# Mutating a minibinder against a DUF4286 protein

The target is a DUF4286 domain-containing protein from Flavobacteriales.

Target sequence: MRQISFNRRSNRILYNITISLEARIFPEWLAFMKENHIPKVFETGCFSGYKICRIIDESTKNYSVSLQYFAVNEEKFRLYSKEFAPSLQMEYSVRFGSNAPAFTTVLHALEEGEIASEIEPSKN

Starting binder sequence: DALERFAAFFKNPTNFAYAAVGLLMDYARENGYPEEEVKRAAKEIVEKFISKSDSFEKLRSEAERYIAEGNYEKFIELLVRFVLEQ

The two are predicted to dock like this:
């Protein structure tokens, strides 16, 4: 069955948002996202999870961040984009203005895999 | 360079519109306009801007010039005029 290896544990649509901000703003930005914005995004029922990553780029002093939402499916992502994204994106832009501009891209997950479990994870 | 990053904003009407909202809010705060009224106006501007997407390309080239020059006041004026003039 086609779904068994890929669809069981992965989301086909990743809603990626790249945010450029100064490092001194990051704690305030993260607090707002975790306490206010992300919960509102999940209240829509359109996403199953998220990840926030720092983008490592030594060529700039900006503190760039990738926020990825994992859409439940394409239908839910289309619903989010049409019915919920405008108000949520507006609220974000109102809150941060030009201090944390966000650029959205839609990604279609084509392939993913894991290394076998016998490989020891890094110990801390 | 910076132009390639801004070019990505300008190729996507939605990303462009919300970047413009951010600049509009900065301008409003600097001049003491009420946030809720500016937010409602910004929402209306964005909705009209996106619905006129085939006009977006003409607006984009002029907007790119103003942003490259750092002339954000003319950029904001351009957006307001675009929405009001249909």

Every structure described here, like every gain, loss or tie in binding, is a computational estimate rather than a measurement.

## Step 1

Combining Glu35→Asp, Lys39→Ser and Ala42→Gly yields a binder predicted to grip the target less firmly than the running best, which is the starting design. Neither version settles into a reliable position on the target, so there are no contacts to compare. All three sites lie in binder helix 3, and each new residue is a poorer helix former than the old one, which may contribute.

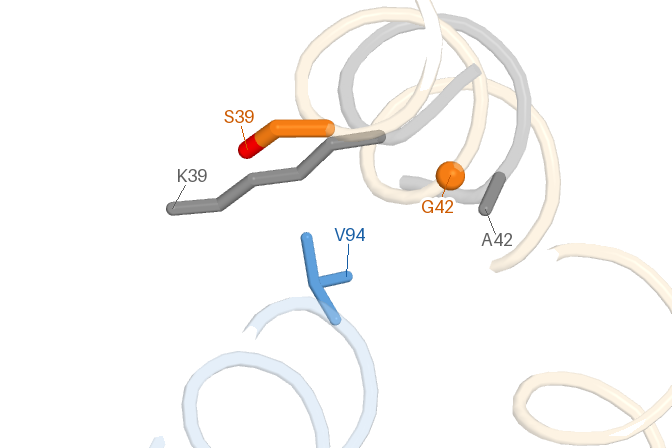
Lys39→Ser and Ala42→Gly near target Val94, with the old binder laid onto the new pose; old side chains are gray, new ones orange and target residues blue. Throughout, dashed lines are the polar contacts of just the one model drawn; some don't hold up in repeat predictions, and the text doesn't count them.

## Step 2

Carrying Phe9→Lys, Val21→Phe and Ala42→Leu, the binder is impaired in predicted binding relative to the running best. Its helix 1 trades a ring for a charge, while helices 2 and 3 gain hydrophobic bulk. The docking remains uncertain, so contacts cannot explain the decline.

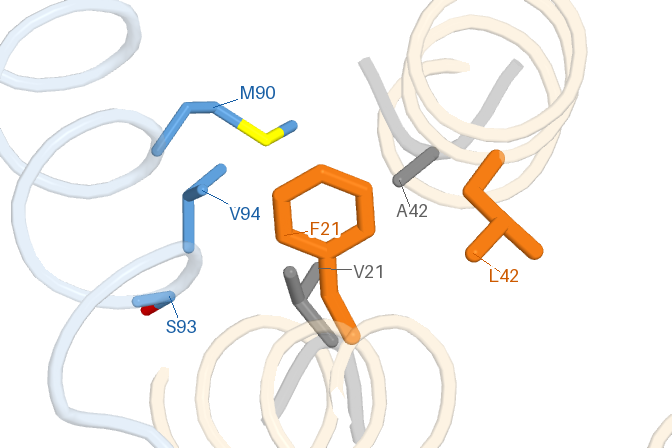
Val21→Phe and Ala42→Leu, with target Met90, Ser93 and Val94.

## Step 3

Asn15→Arg, Val21→Thr and Ala42→Leu make what is expected to be a poorer binder than the running best. Binder helix 2 takes on a long cationic side chain and a small polar one, and helix 3 again gets a leucine. With no trustworthy model of the complex, we cannot say which matters.

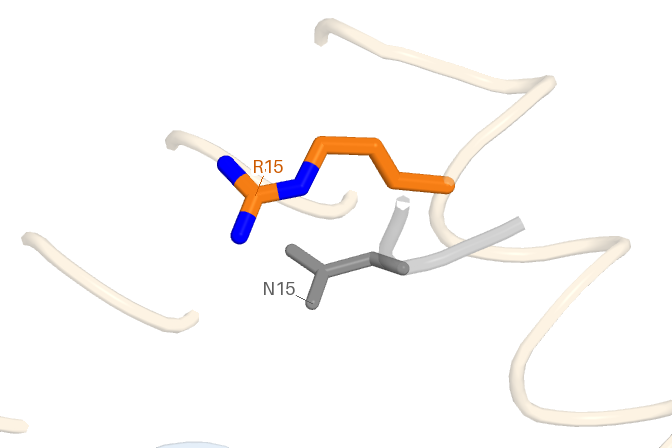
Asn15→Arg, with the old binder laid onto the new pose and no target residue close enough to draw.

## Step 4

For Phe9→Leu, Glu35→Ala and Ala42→Lys, the computed effect on binding is unfavorable. The binder loses a ring from helix 1, becomes more positive along helix 3, and still finds no definite site. Every variant so far replaces binder Ala42, but always in company, so that position cannot be singled out.

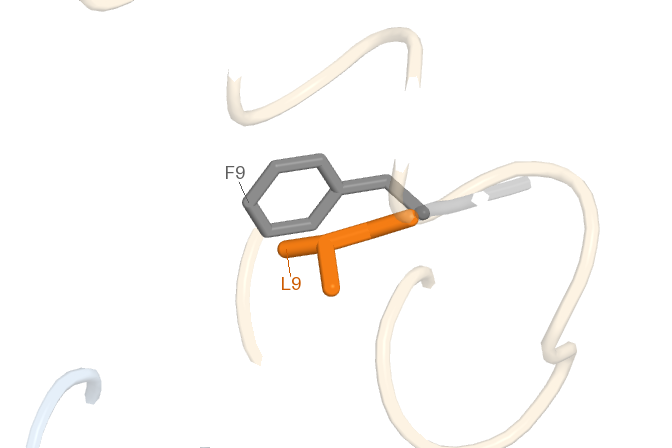
Phe9→Leu, with the old binder laid onto the new pose and no target residue within drawing range.

## Step 5

Introducing Asn15→Leu, Leu23→Tyr and Asp26→Asn gives a binder modelled as holding the target less firmly than the running best. These mutations remove a negative charge from binder helix 2 and redistribute its polar groups, but the placement stays too doubtful to interpret. The starting design remains the running best.

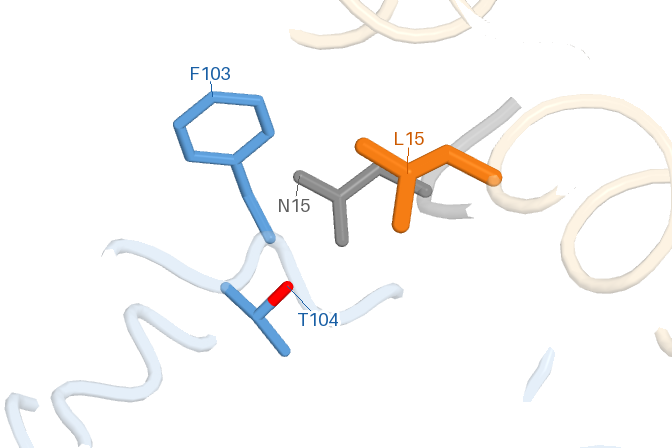
Asn15→Leu, with target Phe103 and Thr104.

## Step 6

With Phe10→Leu, Ala19→Phe and Val46→Pro, the binder is greatly improved in predicted binding over the running best. A well-defined complex now appears. Binder Leu10, in helix 1, lies against Phe103 on a target strand. Binder Phe19, in helix 2, meets the same ring and Pro101 in a target loop, while binder Pro46, in helix 3, rests on Met90 of a target helix.

A phenylalanine offers far more nonpolar surface than an alanine, and proline and aromatic rings are both good partners for it. The new proline may also bend binder helix 3 into a better fit. Both are inferences, and the credit belongs to the set. All three mutations are carried forward.

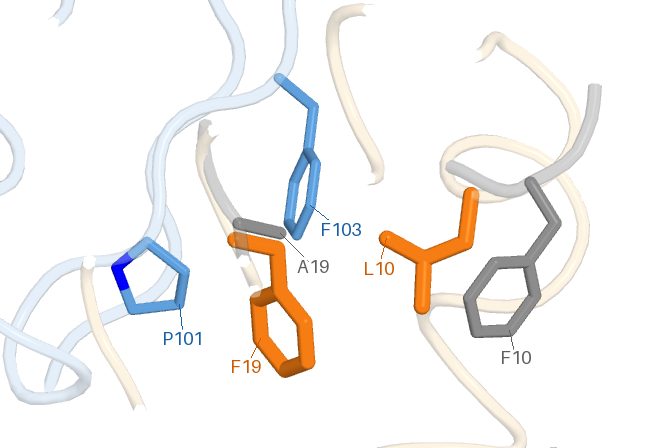
Ala19→Phe and Phe10→Leu, with target Pro101 and Phe103.

## Step 7

Tyr18→Leu is expected to make a far poorer binder than the running best. Binder Tyr18, in helix 2, lies across target Gln89 and Met90 and hydrogen-bonds to the backbone of target Pro86, while its own backbone bonds to target Ser93. With leucine, the binder can no longer be placed reliably. Leucine is hydrophobic but has neither the flat ring nor the hydroxyl, and either loss could be responsible.

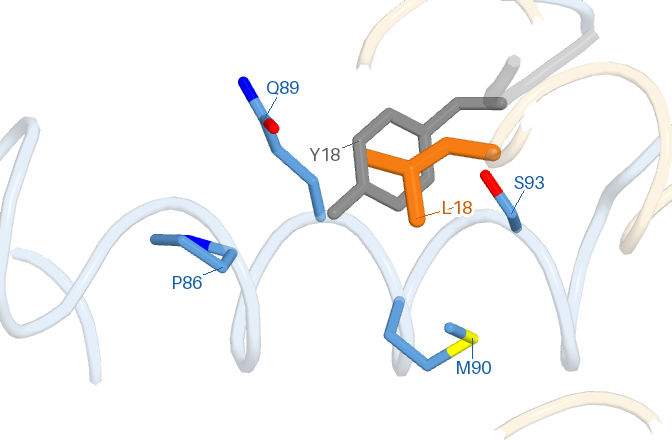
Tyr18→Leu, with target Pro86, Gln89, Met90 and Ser93.

## Step 8

The computed effect of Tyr18→Phe is strongly unfavorable for binding. The ring stays and only the hydroxyl goes, yet the defined complex is lost again. This suggests that covering target Gln89 and Met90 is not enough, and that the hydrogen bond to the backbone of target Pro86 helps fix the binder's orientation.

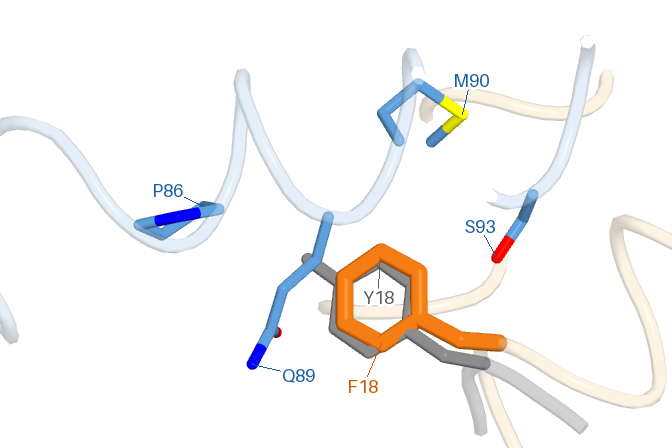
Tyr18→Phe, with target Pro86, Gln89, Met90 and Ser93.

## Step 9

Gly22→Ala yields a binder predicted to grip the target about as firmly as the running best. The glycine, in binder helix 2, only grazes target Ser93, Gly97 and Ser98, whereas alanine sits against target Gly97. There seems to be room for a methyl group but little to gain from it. The running best keeps its glycine.

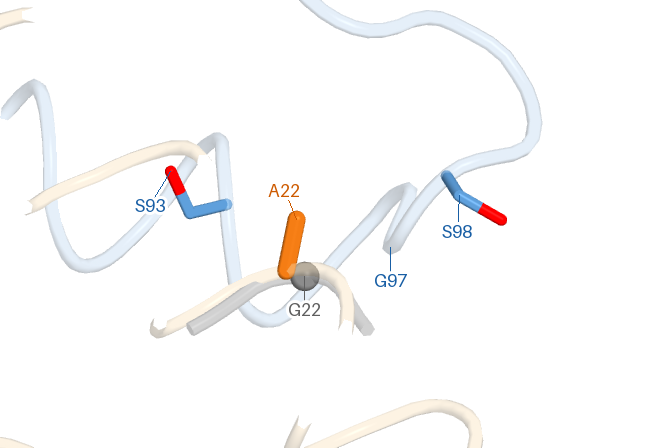
Gly22→Ala, with target Ser93, Gly97 and Ser98.

## Step 10

Carrying Phe6→Met, Val21→Leu and Asp26→Asn, the binder is severely impaired in modelled binding. In the running best, binder Phe6 touches target Ser20, Pro101 and Phe103, and binder Val21 fits against target Met90 and Ser93. Binder Asp26 lies along the target's Gly97–Ser98 loop, hydrogen-bonding to that serine's backbone and side chain.

The variant has no dependable docking. Methionine lacks the ring, leucine may crowd the target helix, and an amide is generally a weaker acceptor than a carboxylate. Any of these could contribute.

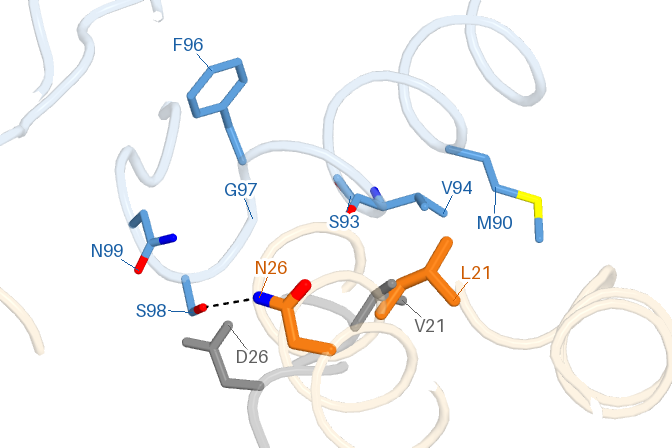
Asp26→Asn and Val21→Leu, with target residues including Met90, Ser93, Gly97 and Ser98.

## Step 11

Phe6→Met, Phe19→Tyr and Gly22→Ala together give a poorer predicted binder than the running best. Binder Met6 keeps the contact with target Phe103 but gives up target Ser20 and Pro101. Binder Tyr19 covers target Pro101 and Phe103 as phenylalanine does, and binder Ala22 again meets target Gly97.

Since the alanine is neutral alone, suspicion falls on methionine's smaller footprint, although the added hydroxyl could also carry a cost. The complex survives with Met6 in the binder, so that mutation alone probably does not explain step 10.

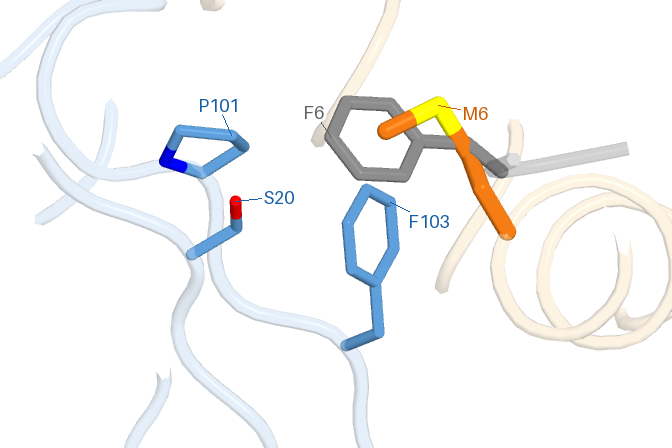
Phe6→Met, with target Ser20, Pro101 and Phe103.

## Step 12

For Asn15→Ser, Asp26→Ser and Lys39→Val, the predicted effect on binding is very unfavorable. Binder Asn15 touches target Phe103 and hydrogen-bonds to the backbone and side chain of target Thr104; serine keeps all but the side-chain bond. Binder Ser26 merely brushes target Ser98, without the aspartate's hydrogen bonds. Binder Val39 contacts target Val94, as the lysine does.

Contacts also shift along binder helix 1, where Phe6 leaves target Ser20 and Phe103, and Phe9 exchanges target Thr18 for target Pro101 and Ala102. Binder Tyr18 gains packing against target Ser93. Plausibly the serines are too short to complete the polar contacts, and the binder reseats itself less well.

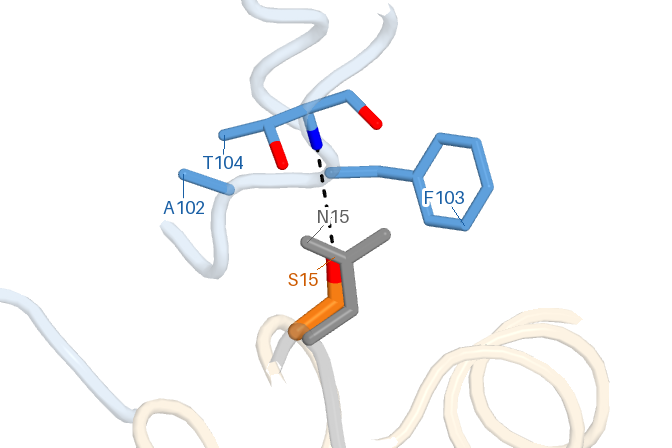
Asn15→Ser, with target Ala102, Phe103 and Thr104.

## Step 13

Combining Asn15→Leu, Phe19→Ile and Asp26→Trp yields a binder expected to hold the target far less firmly than the running best. Its position on the target becomes uncertain. Leucine's side chain cannot hydrogen-bond to target Thr104, isoleucine offers no ring to target Pro101 and Phe103, and tryptophan puts bulk where a carboxylate engages target Ser98. Each is a plausible cause, and this step does not separate them.

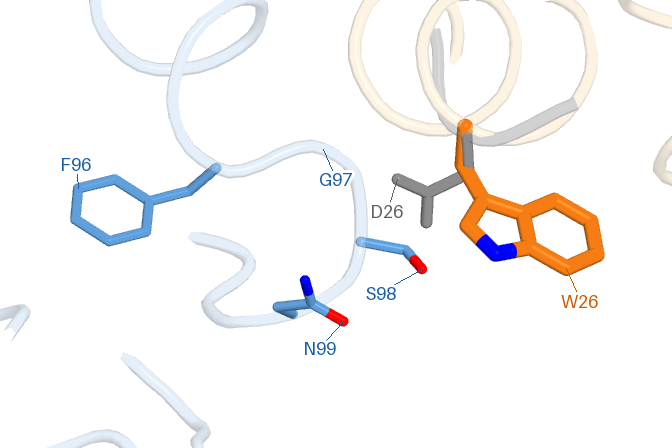
Asp26→Trp, with the variant laid onto the earlier design's pose beside target Phe96, Gly97, Ser98 and Asn99.

## Step 14

With Ala2→Ile, the binder is improved in predicted binding relative to the running best. The alanine, at the start of binder helix 1, has no persistent contact with the target, while isoleucine just reaches target Ser20, Pro101 and Phe103. It may extend the nonpolar cover at the rim of that patch, though such light contact is only a partial explanation. The mutation joins the running best.

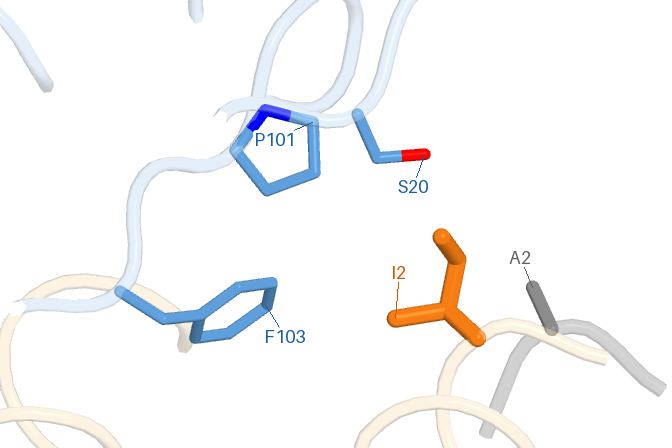
Ala2→Ile, with target Ser20, Pro101 and Phe103.

## Step 15

Phe9→Ile, Tyr18→Phe and Met25→Ala are computed to make a much poorer binder than the running best. Beforehand, binder Phe9 leans on target Phe103, binder Met25 covers target Val94, and binder Tyr18 bonds to the backbone of target Pro86. Afterwards, no convincing complex forms. Given step 8, the missing hydroxyl could account for this by itself, so we learn little about the other two mutations.

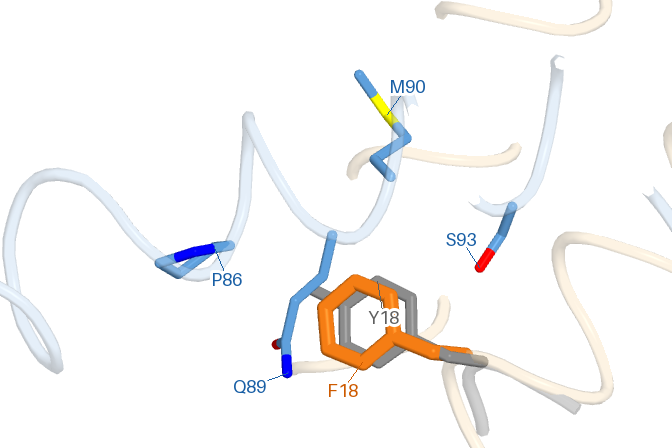
Tyr18→Phe, with target Pro86, Gln89, Met90 and Ser93.

## Step 16

The modelled effect of Glu4→Arg, Glu47→Lys and Phe49→Val is favorable for binding. Binder position 4 is in helix 1 and the others are in helix 3. None touches the target consistently before or after, so contacts do not explain the gain. The charge reversals may alter long-range electrostatics, or the smaller valine may adjust the binder's own packing. All three are carried forward.

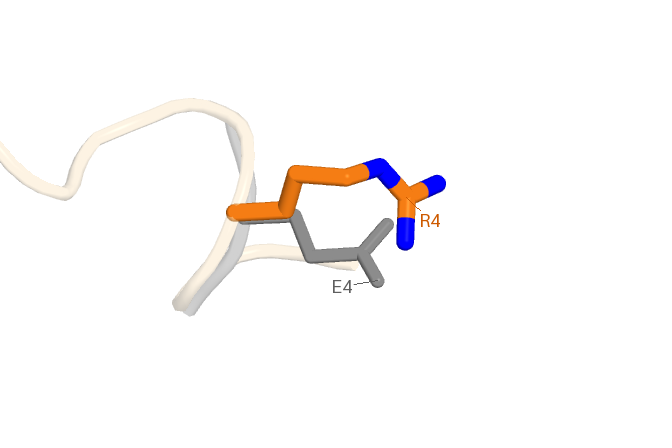
Glu4→Arg, with no target residue near enough to be drawn.

## Step 17

Introducing Phe6→Gln, Phe9→Leu and Glu35→Lys gives a binder predicted to grip the target much less firmly than the running best. Binder Gln6 and Leu9 still touch target Phe103, but the glutamine loses the contact with target Ser20. Binder residue 35 only skims target Val94 in either form, while binder Arg29 loses its hydrogen bond to that valine's backbone.

A polar amide and a smaller aliphatic group probably cover target Phe103 less well than aromatic rings do. The new lysine might also repel binder Arg29, so the loss cannot be assigned to the rings alone.

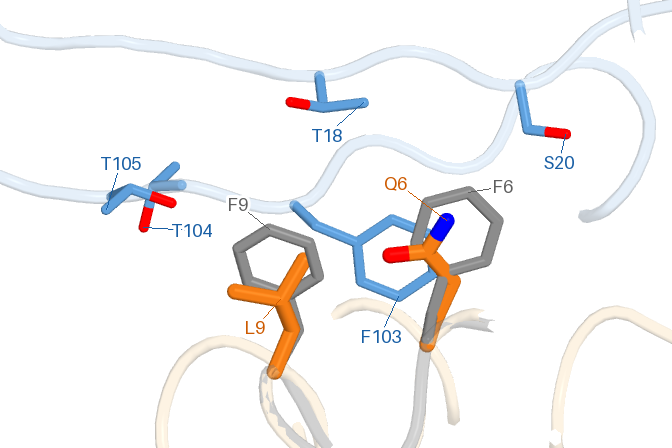
Phe9→Leu and Phe6→Gln, with target Thr18, Ser20, Phe103, Thr104 and Thr105.

## The resulting design

The best design overall comes from step 16. It carries Ala2→Ile, Glu4→Arg, Phe10→Leu, Ala19→Phe, Val46→Pro, Glu47→Lys and Phe49→Val. Its interface is modelled with confidence, and it is predicted to bind far better than the starting design.

Final binder sequence: DILRRFAAFLKNPTNFAYFAVGLLMDYARENGYPEEEVKRAAKEIPKKVISKSDSFEKLRSEAERYIAEGNYEKFIELLVRFVLEQ

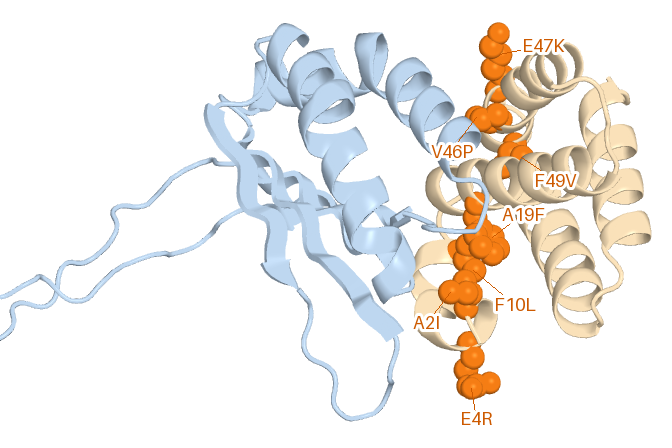
The whole final complex, with the target pale blue, the binder pale orange and the side chains that differ from the start as orange spheres.

## What this target wants from a binder

The predictions favor a hydrophobic, largely aromatic cluster around target Phe103 and neighboring Pro101 and Ser20. Binder Phe6, Phe9, Leu10 and Phe19 supply it, with Ile2 at the rim, and binder Arg5 rests against target Asn62.

On the target's helical surface, they favor tyrosine at binder position 18, with its ring over target Gln89 and Met90 and its hydroxyl available to the backbone of target Pro86. This is the best-isolated preference, since even phenylalanine fails to substitute. Nearby, binder Val21, Lys43 and Pro46 offer nonpolar surface to target Met90, as binder Met25 and Lys39 do to target Val94.

The favored polar groups have the reach to form hydrogen bonds: binder Asn15 with target Thr104, binder Asp26 with target Ser98, and binder Arg29 with the backbone of target Val94. Binder position 22 accepts glycine or alanine, and the set of Arg4, Lys47 and Val49 improves predicted binding without steady contact.

Above all, the predictions argue against removing the hydroxyl of binder Tyr18. They also disfavor stripping rings from the binder's aromatic cluster, and replacing its Asn15 and Asp26 with shorter or hydrophobic residues, though these warnings rest on mutations made in combination.